A phenylalanine on a target loop, flanked on one side by a proline-rich stretch, marks this site on Legionella creatinine amidohydrolase. The binder is a 125-residue nanobody. All structures and binding changes here are computed predictions, not measurements.

Target sequence: MGSGIRMAEVSWPVIEQAFAANLPLIIPLGAGCKEHGLHLPMNTDLILAEYLAAWAIQHYPVLIAPTVQYSFFPSFSEYPGSATLSYEVAVNFFVDICTSWHQQGAKQFYVLNTGISTNQVLFEAAKRLENKAISFNYCDFSEVHNHPEIKGITKQKIGTHADELETSLILYIKPEMVDLMKAKPEENAAFPGPLTRNIEANDKTISVTGAWGNPTLATREKGKIVMKLLLEMLKKDFSRYFRL

Starting nanobody: EVQLVESGGGVVQPGGSLRLSCAASGFPFSYYVMYWYRQAAGIERELIAAIAPLGGTYYVDSVKGRFTISRDNSENTMYLQMNSLRAEDTGLYYCARAPQGDEFGYLSQKYVDSWGQGTLVTVSS

Folding the sequences together gives this model.
Amino acid sequence: MGSGIRMAEVSWPVIEQAFAANLPLIIPLGAGCKEHGLHLPMNTDLILAEYLAAWAIQHYPVLIAPTVQYSFFPSFSEYPGSATLSYEVAVNFFVDICTSWHQQGAKQFYVLNTGISTNQVLFEAAKRLENKAISFNYCDFSEVHNHPEIKGITKQKIGTHADELETSLILYIKPEMVDLMKAKPEENAAFPGPLTRNIEANDKTISVTGAWGNPTLATREKGKIVMKLLLEMLKKDFSRYFRL
Amino acid sequence: EVQLVESGGGVVQPGGSLRLSCAASGFPFSYYVMYWYRQAAGIERELIAAIAPLGGTYYVDSVKGRFTISRDNSENTMYLQMNSLRAEDTGLYYCARAPQGDEFGYLSQKYVDSWGQGTLVTVSS
């Protein structure tokens, strides 16, 4: 039986009791409208964030905040629908909501982070909240790329966006949202610059599709392995920070 | 306070080697694109190499095959291994950081957020 509470689905006295019981407050973070190539939907990060939140609520006595669907991802701004916040707005968003909940009795925050650029935001938010004596932690899923088991199954030459690994994750957790017939290799010499579909650019990473990597190499079985490792990272963090 | 401190510069003969280091502090080094630039006397700083958080690299043509950029995220340190040095490699070598962003940056120095003070490399007989 799940022991977690979705904050949006209860009345405030339930939240008051959860704060008094010192339940950790989990903030899922997953972009709701950010390009992910031709083969993945604009809400790919949201799909992942909601899967992780559903896992957390089933296994732990935590509060789950509404998923944060807008944040900082400036490298995708040239693809319509990919609206990024500025860095400072994204940082202040987390500082403000956590400060507000902390004043009401929340003591421990954890962000289920599904982006890479959001690491910079969350690091700065954590630093500012530490200066207020507020506990704030987050996961960095880019660390999975360094794991020996992941290196052993990865066949693409380069890439980290809507790529072999991310596409494999969605194939595992929500395969109906993946259109592999539209996947194409985008292993262009990557560096440095935001993604662009302007093939004449010389100061940006060219990607006609918006992906960076080789999603044609994705499999459900690879996604299962990646998800296992992501959940192991979360279990370790929940044990370390919350003694759960 | 972002701080970038270069070391490893010196005097070397043509054909020789040097290894530059950049120690970074005050920011989460592993999240940022990092650059090496150089400045010869009387010339604008030029990008020579760049490295992304997850290891993607870029080199200008004049150093490809001779220079290798690398990073150790656990030590917050970036390196430049310089082999087969030439007189025209003489200059002040700067470590630089890209502005906030994904694992991507830009190929222009106007998109450098922070600079080190530089380390001098002199290639002479």

Numbering runs sequentially along each chain, not by an antibody scheme. The phenylalanine, target Phe191, initially lies against binder Val33, Ala50, Ala52 and Tyr58. CDR1 also meets the target helix bearing Gln120 and Phe123, while CDR3 reaches target Ser75, Gly193 and Trp212. Each variant is made from the baseline, the best design so far.

## Variant 1: positions 52 and 56

In CDR2, p.Ala52Ile+p.Gly56Asp replaces an alanine resting against target Phe191 and a glycine that only grazes it. Predicted binding surpasses that of the baseline, and both mutations are kept.

Ile52 contacts target Phe191 and Trp212, while Asp56 meets target Ile158 and Trp212 and hydrogen-bonds to the Gly159 backbone. The larger side chains probably fill spare room, though neither can be credited alone.

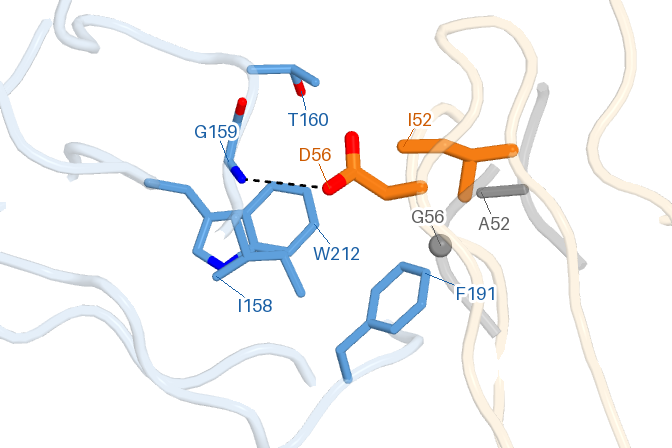
Mutations p.Ala52Ile+p.Gly56Asp, with old side chains gray, new ones orange, and target Ile158, Gly159, Thr160, Phe191 and Trp212 blue. In every panel, a dashed line is a polar contact in that particular model; some don't hold up in repeat predictions, and the text doesn't count them.

## Variant 2: positions 30 and 100

The pair p.Ser30Arg+p.Gln100Tyr changes a CDR1 serine with no stable target contact and a CDR3 glutamine lying against target Tyr87. The modelled complex binds far less tightly than the baseline, which stands.

Arg30 forms a salt bridge with target Glu143, but Tyr100 only brushes target Phe72 and Gln120. Binder Asp56 and Glu103 lose hydrogen bonds, which may outweigh the new charge pair.

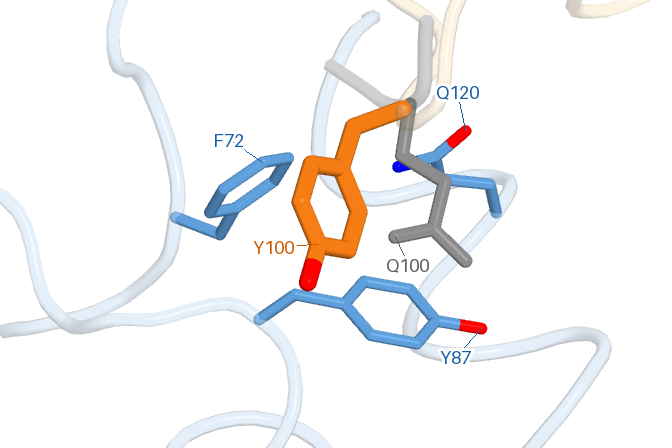
Mutation p.Gln100Tyr with target Phe72, Tyr87 and Gln120.

## Variant 3: position 99

Binder Pro99, in CDR3, has no lasting contact with the target. If you make p.Pro99Lys, predicted binding goes up, and the mutation joins the baseline.

Lys99 finds no steady partner either, but binder Ile52 and Phe104 gain contact with target Pro192, and binder Asp102 gains a hydrogen bond to Ser75. Although other contacts lapse, removing proline's backbone constraint may let the loop settle better.

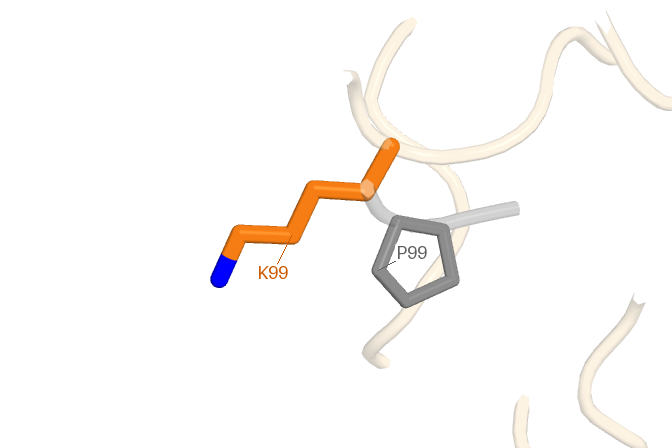
Mutation p.Pro99Lys, with no target residue near enough to draw.

## Variant 4: position 100

Here p.Gln100Tyr is made alone, replacing the glutamine that touches target Tyr87. Computed binding trails the baseline by a wide margin, and the mutation is dropped.

Tyr100 lies against target Phe72, while binder Tyr31 loses its backbone hydrogen bond to target Gln120 and its packing with Tyr138. In this background, accommodating the ring seems to disturb CDR1.

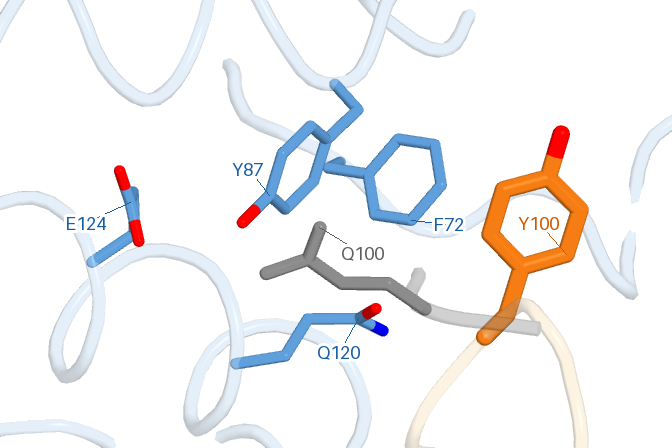
Mutation p.Gln100Tyr with target Phe72, Tyr87, Gln120 and Glu124.

## Variant 5: positions 29 and 30

In CDR1, p.Phe29Leu+p.Ser30Arg replaces a phenylalanine without steady target contact and a serine that skims target Asp140. The complex is predicted to bind about as tightly as the baseline, so neither is kept.

Leu29 stays off the target, and Arg30 forms salt bridges with target Asp140 and Glu143. The cost of stripping water from these charges may cancel their attraction.

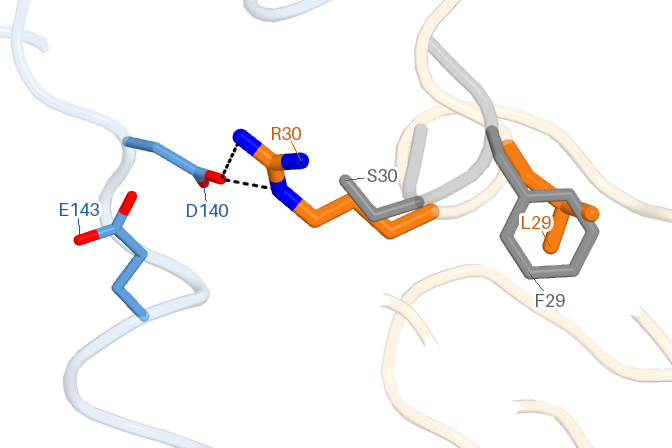
Mutations p.Phe29Leu+p.Ser30Arg with target Asp140 and Glu143.

## Variant 6: positions 100 and 108

Binder Gln100 touches target Tyr87, whereas binder Ser108 has no regular partner. If you make p.Gln100Tyr+p.Ser108Gly, modelled binding goes down sharply, and the baseline holds.

Tyr100 again meets target Phe72, and binder Tyr31 again loses its backbone bond to Gln120. Gly108 makes no steady contact, and any flexibility it adds appears insufficient to accommodate the tyrosine.

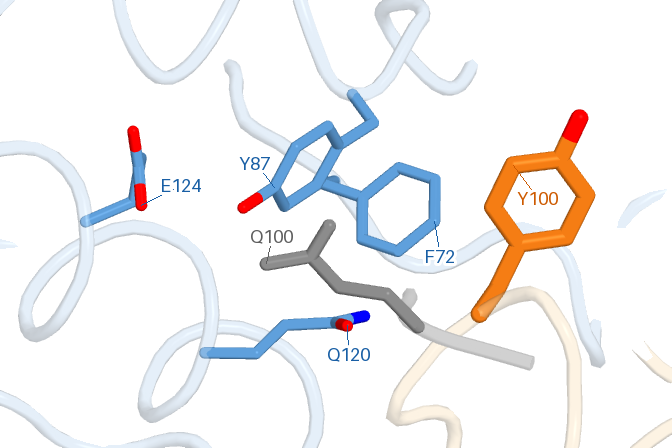
Mutation p.Gln100Tyr beside target Phe72, Tyr87, Gln120 and Glu124.

## Variant 7: positions 30 and 109

The pair p.Ser30Arg+p.Gln109Lys alters the serine grazing target Asp140 and a CDR3 glutamine with no stable contact. Predicted binding falls short of the baseline, and both are discarded.

Arg30 bridges to target Asp140 and Glu143, while Lys109 remains unengaged. Binder Tyr31 loses packing with target Tyr138, and binder Glu103 loses contacts with Ser117. These losses may explain the decline, but cannot be assigned to either mutation.

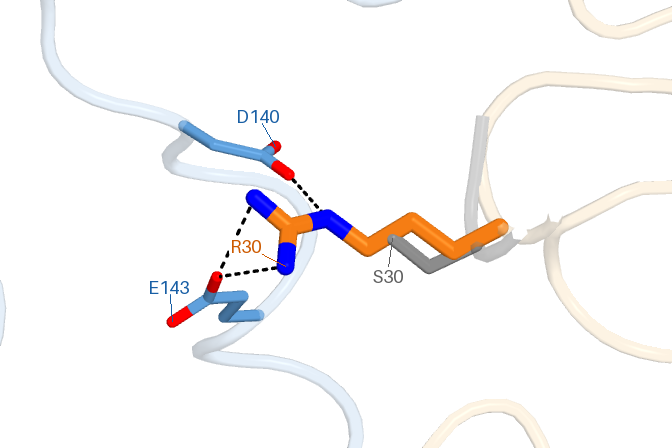
Mutation p.Ser30Arg with target Asp140 and Glu143.

## Variant 8: position 31

Mutation p.Tyr31Asn removes a tyrosine that lies against target Asn119, Gln120, Phe123 and Tyr138, hydrogen-bonding to Tyr138 and, through its backbone, to Gln120. The computed complex binds less tightly than the baseline, so tyrosine stays.

Asn31 retains only the Asn119 contact and the backbone bond. It is probably too short to cover the aromatic patch.

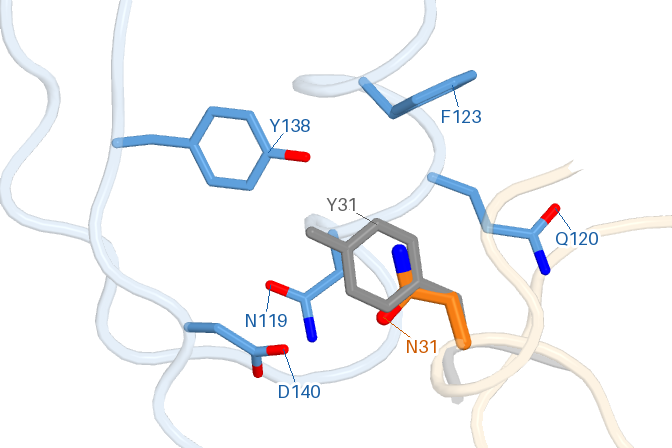
Mutation p.Tyr31Asn with target Asn119, Gln120, Phe123, Tyr138 and Asp140.

## Variant 9: positions 29 and 100

Binder Phe29 has no steady target contact, and binder Gln100 rests against target Tyr87. If you make p.Phe29Leu+p.Gln100Tyr, expected binding goes up, and both enter the baseline.

The pose shifts, placing Tyr100 against target Phe72 and Pro74. Binder Tyr31 loses its backbone bond to target Gln120, but the Lys99 backbone now supplies one. Since p.Gln100Tyr alone fares far worse on the same baseline, Leu29 plausibly permits a pose that suits the ring. Leu29 brings no gain alongside Arg30, so the benefit appears to belong to the combination.

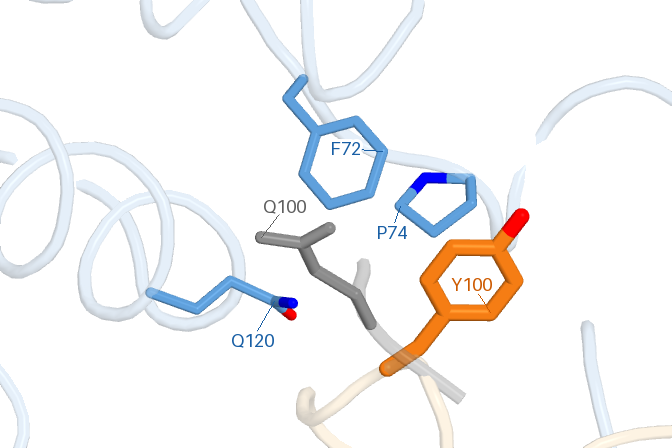
Mutation p.Gln100Tyr with target Phe72, Pro74 and Gln120, the old binder overlaid on the new pose.

## Variant 10: position 107

In CDR3, p.Leu107Tyr replaces a leucine that touches target Pro192 and shares a backbone hydrogen bond with it. Predicted binding resembles that of the baseline, which keeps leucine.

Tyr107 preserves both interactions and also reaches target Phe191. The backbone pairing may matter more here than extra side-chain surface.

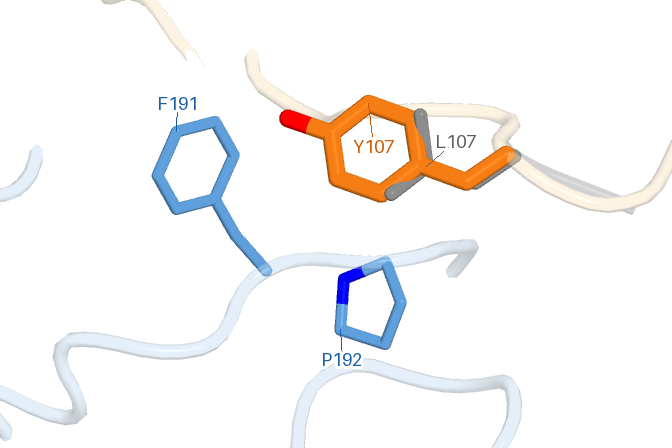
Mutation p.Leu107Tyr with target Phe191 and Pro192.

## Variant 11: positions 54 and 103

The pair p.Leu54Thr+p.Glu103Asn shortens a CDR2 leucine contacting target Ile116, Ser142, His145 and Thr160, and a CDR3 glutamate contacting Thr160 and Trp212. The modelled complex binds less tightly than the baseline, and neither is retained.

Thr54 keeps only target His145 and Thr160. Asn103 hydrogen-bonds to Thr160 but leaves Trp212. The new polar bonds seemingly fail to repay the lost packing, though each mutation's share is unknown.

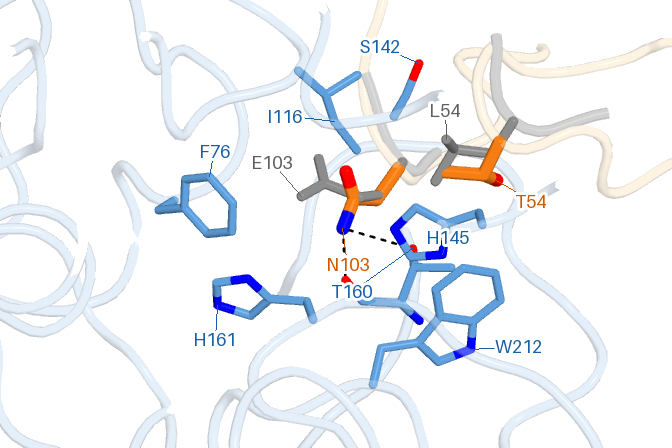
Mutations p.Leu54Thr+p.Glu103Asn with target residues including Ile116, Ser142, His145, Thr160 and Trp212.

## Variant 12: position 31

In the shifted pose, binder Tyr31 contacts target Asn119, Phe123 and Tyr138, still hydrogen-bonding to Tyr138. If you make p.Tyr31Ser, computed binding goes down, leaving the baseline unchanged.

Ser31 merely brushes target Asn119 and Gln120. As with asparagine, a small polar residue appears unable to replace the ring.

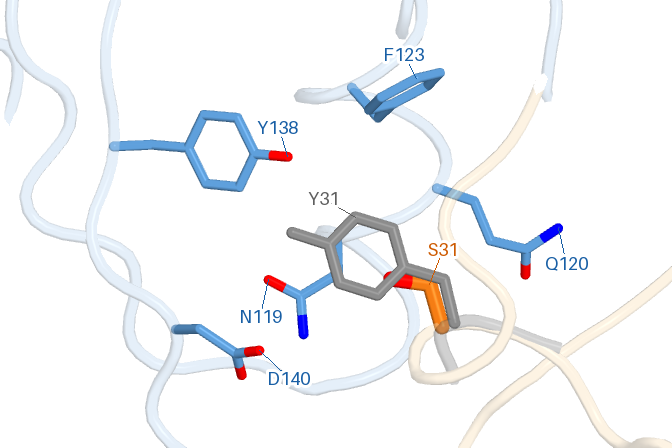
Mutation p.Tyr31Ser with target Asn119, Gln120, Phe123, Tyr138 and Asp140.

## Variant 13: position 52

Mutation p.Ile52Leu swaps the isoleucine against target Phe191 for its isomer. Predicted binding roughly matches the baseline, and isoleucine remains.

Leu52 touches the same ring, suggesting that either branching pattern supplies adequate hydrophobic surface.

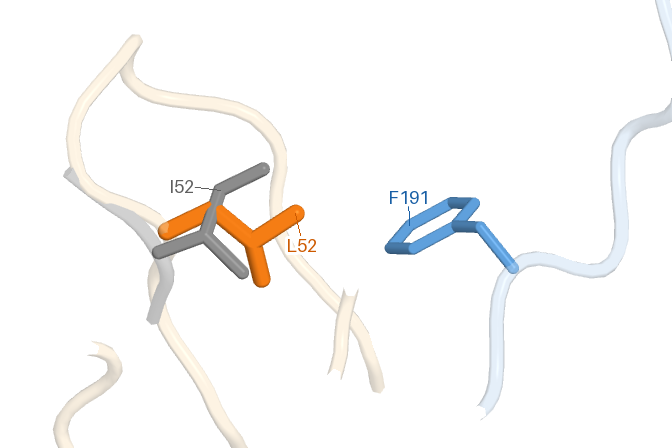
Mutation p.Ile52Leu with target Phe191.

## Variant 14: positions 32 and 105

The pair p.Tyr32Arg+p.Gly105Glu changes a tyrosine against target Gln120 and a glycine bonded backbone to backbone with target Phe191. The complex is expected to bind about as tightly as the baseline, and neither is adopted.

Arg32 still meets Gln120, while Glu105 keeps the backbone bond and adds packing with target Phe191 and Pro192. Contacts lost by binder Ile52, Glu103 and Phe104 may offset those additions.

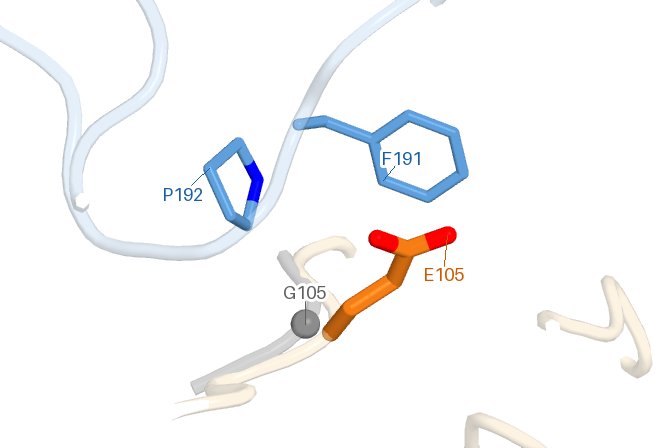
Mutation p.Gly105Glu with target Phe191 and Pro192.

## The resulting design

The best design overall is variant 9, carrying p.Phe29Leu+p.Ala52Ile+p.Gly56Asp+p.Pro99Lys+p.Gln100Tyr. Its interface is confidently modelled, and its predicted binding is far better than the starting nanobody's.

Final sequence: EVQLVESGGGVVQPGGSLRLSCAASGFPLSYYVMYWYRQAAGIERELIAAIIPLGDTYYVDSVKGRFTISRDNSENTMYLQMNSLRAEDTGLYYCARAKYGDEFGYLSQKYVDSWGQGTLVTVSS

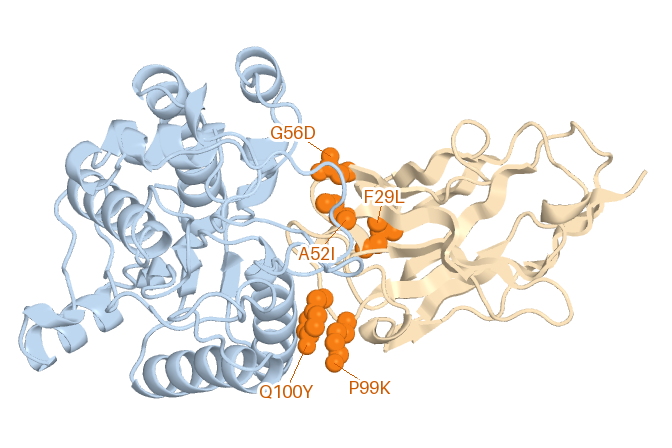
The final complex, with the target pale blue, the binder pale orange, and side chains that differ from the start as orange spheres.

## What this target wants

The predictions favor tyrosine at binder position 31, covering target Phe123 and Tyr138, and a branched hydrophobic residue at 52 against target Phe191, introduced together with Asp56. They prefer binder Leu54 and Glu103, near target Thr160, to the shorter polar pair. Lysine is favored over proline at 99, and Tyr100 against target Phe72 and Pro74 is favored only with Leu29.

Binder Asp102 bonds to target Ser75, and binder Phe104 lies among target Phe76, Leu195 and Trp212, though neither is tested by mutation. The backbone of binder residues 105 to 107 pairs with target Phe191 and Pro192 and appears to tolerate larger side chains at either end.

The predictions argue against shrinking position 31, introducing Tyr100 without Leu29, or counting on Arg30 salt bridges, which accompany no improvement in any variant.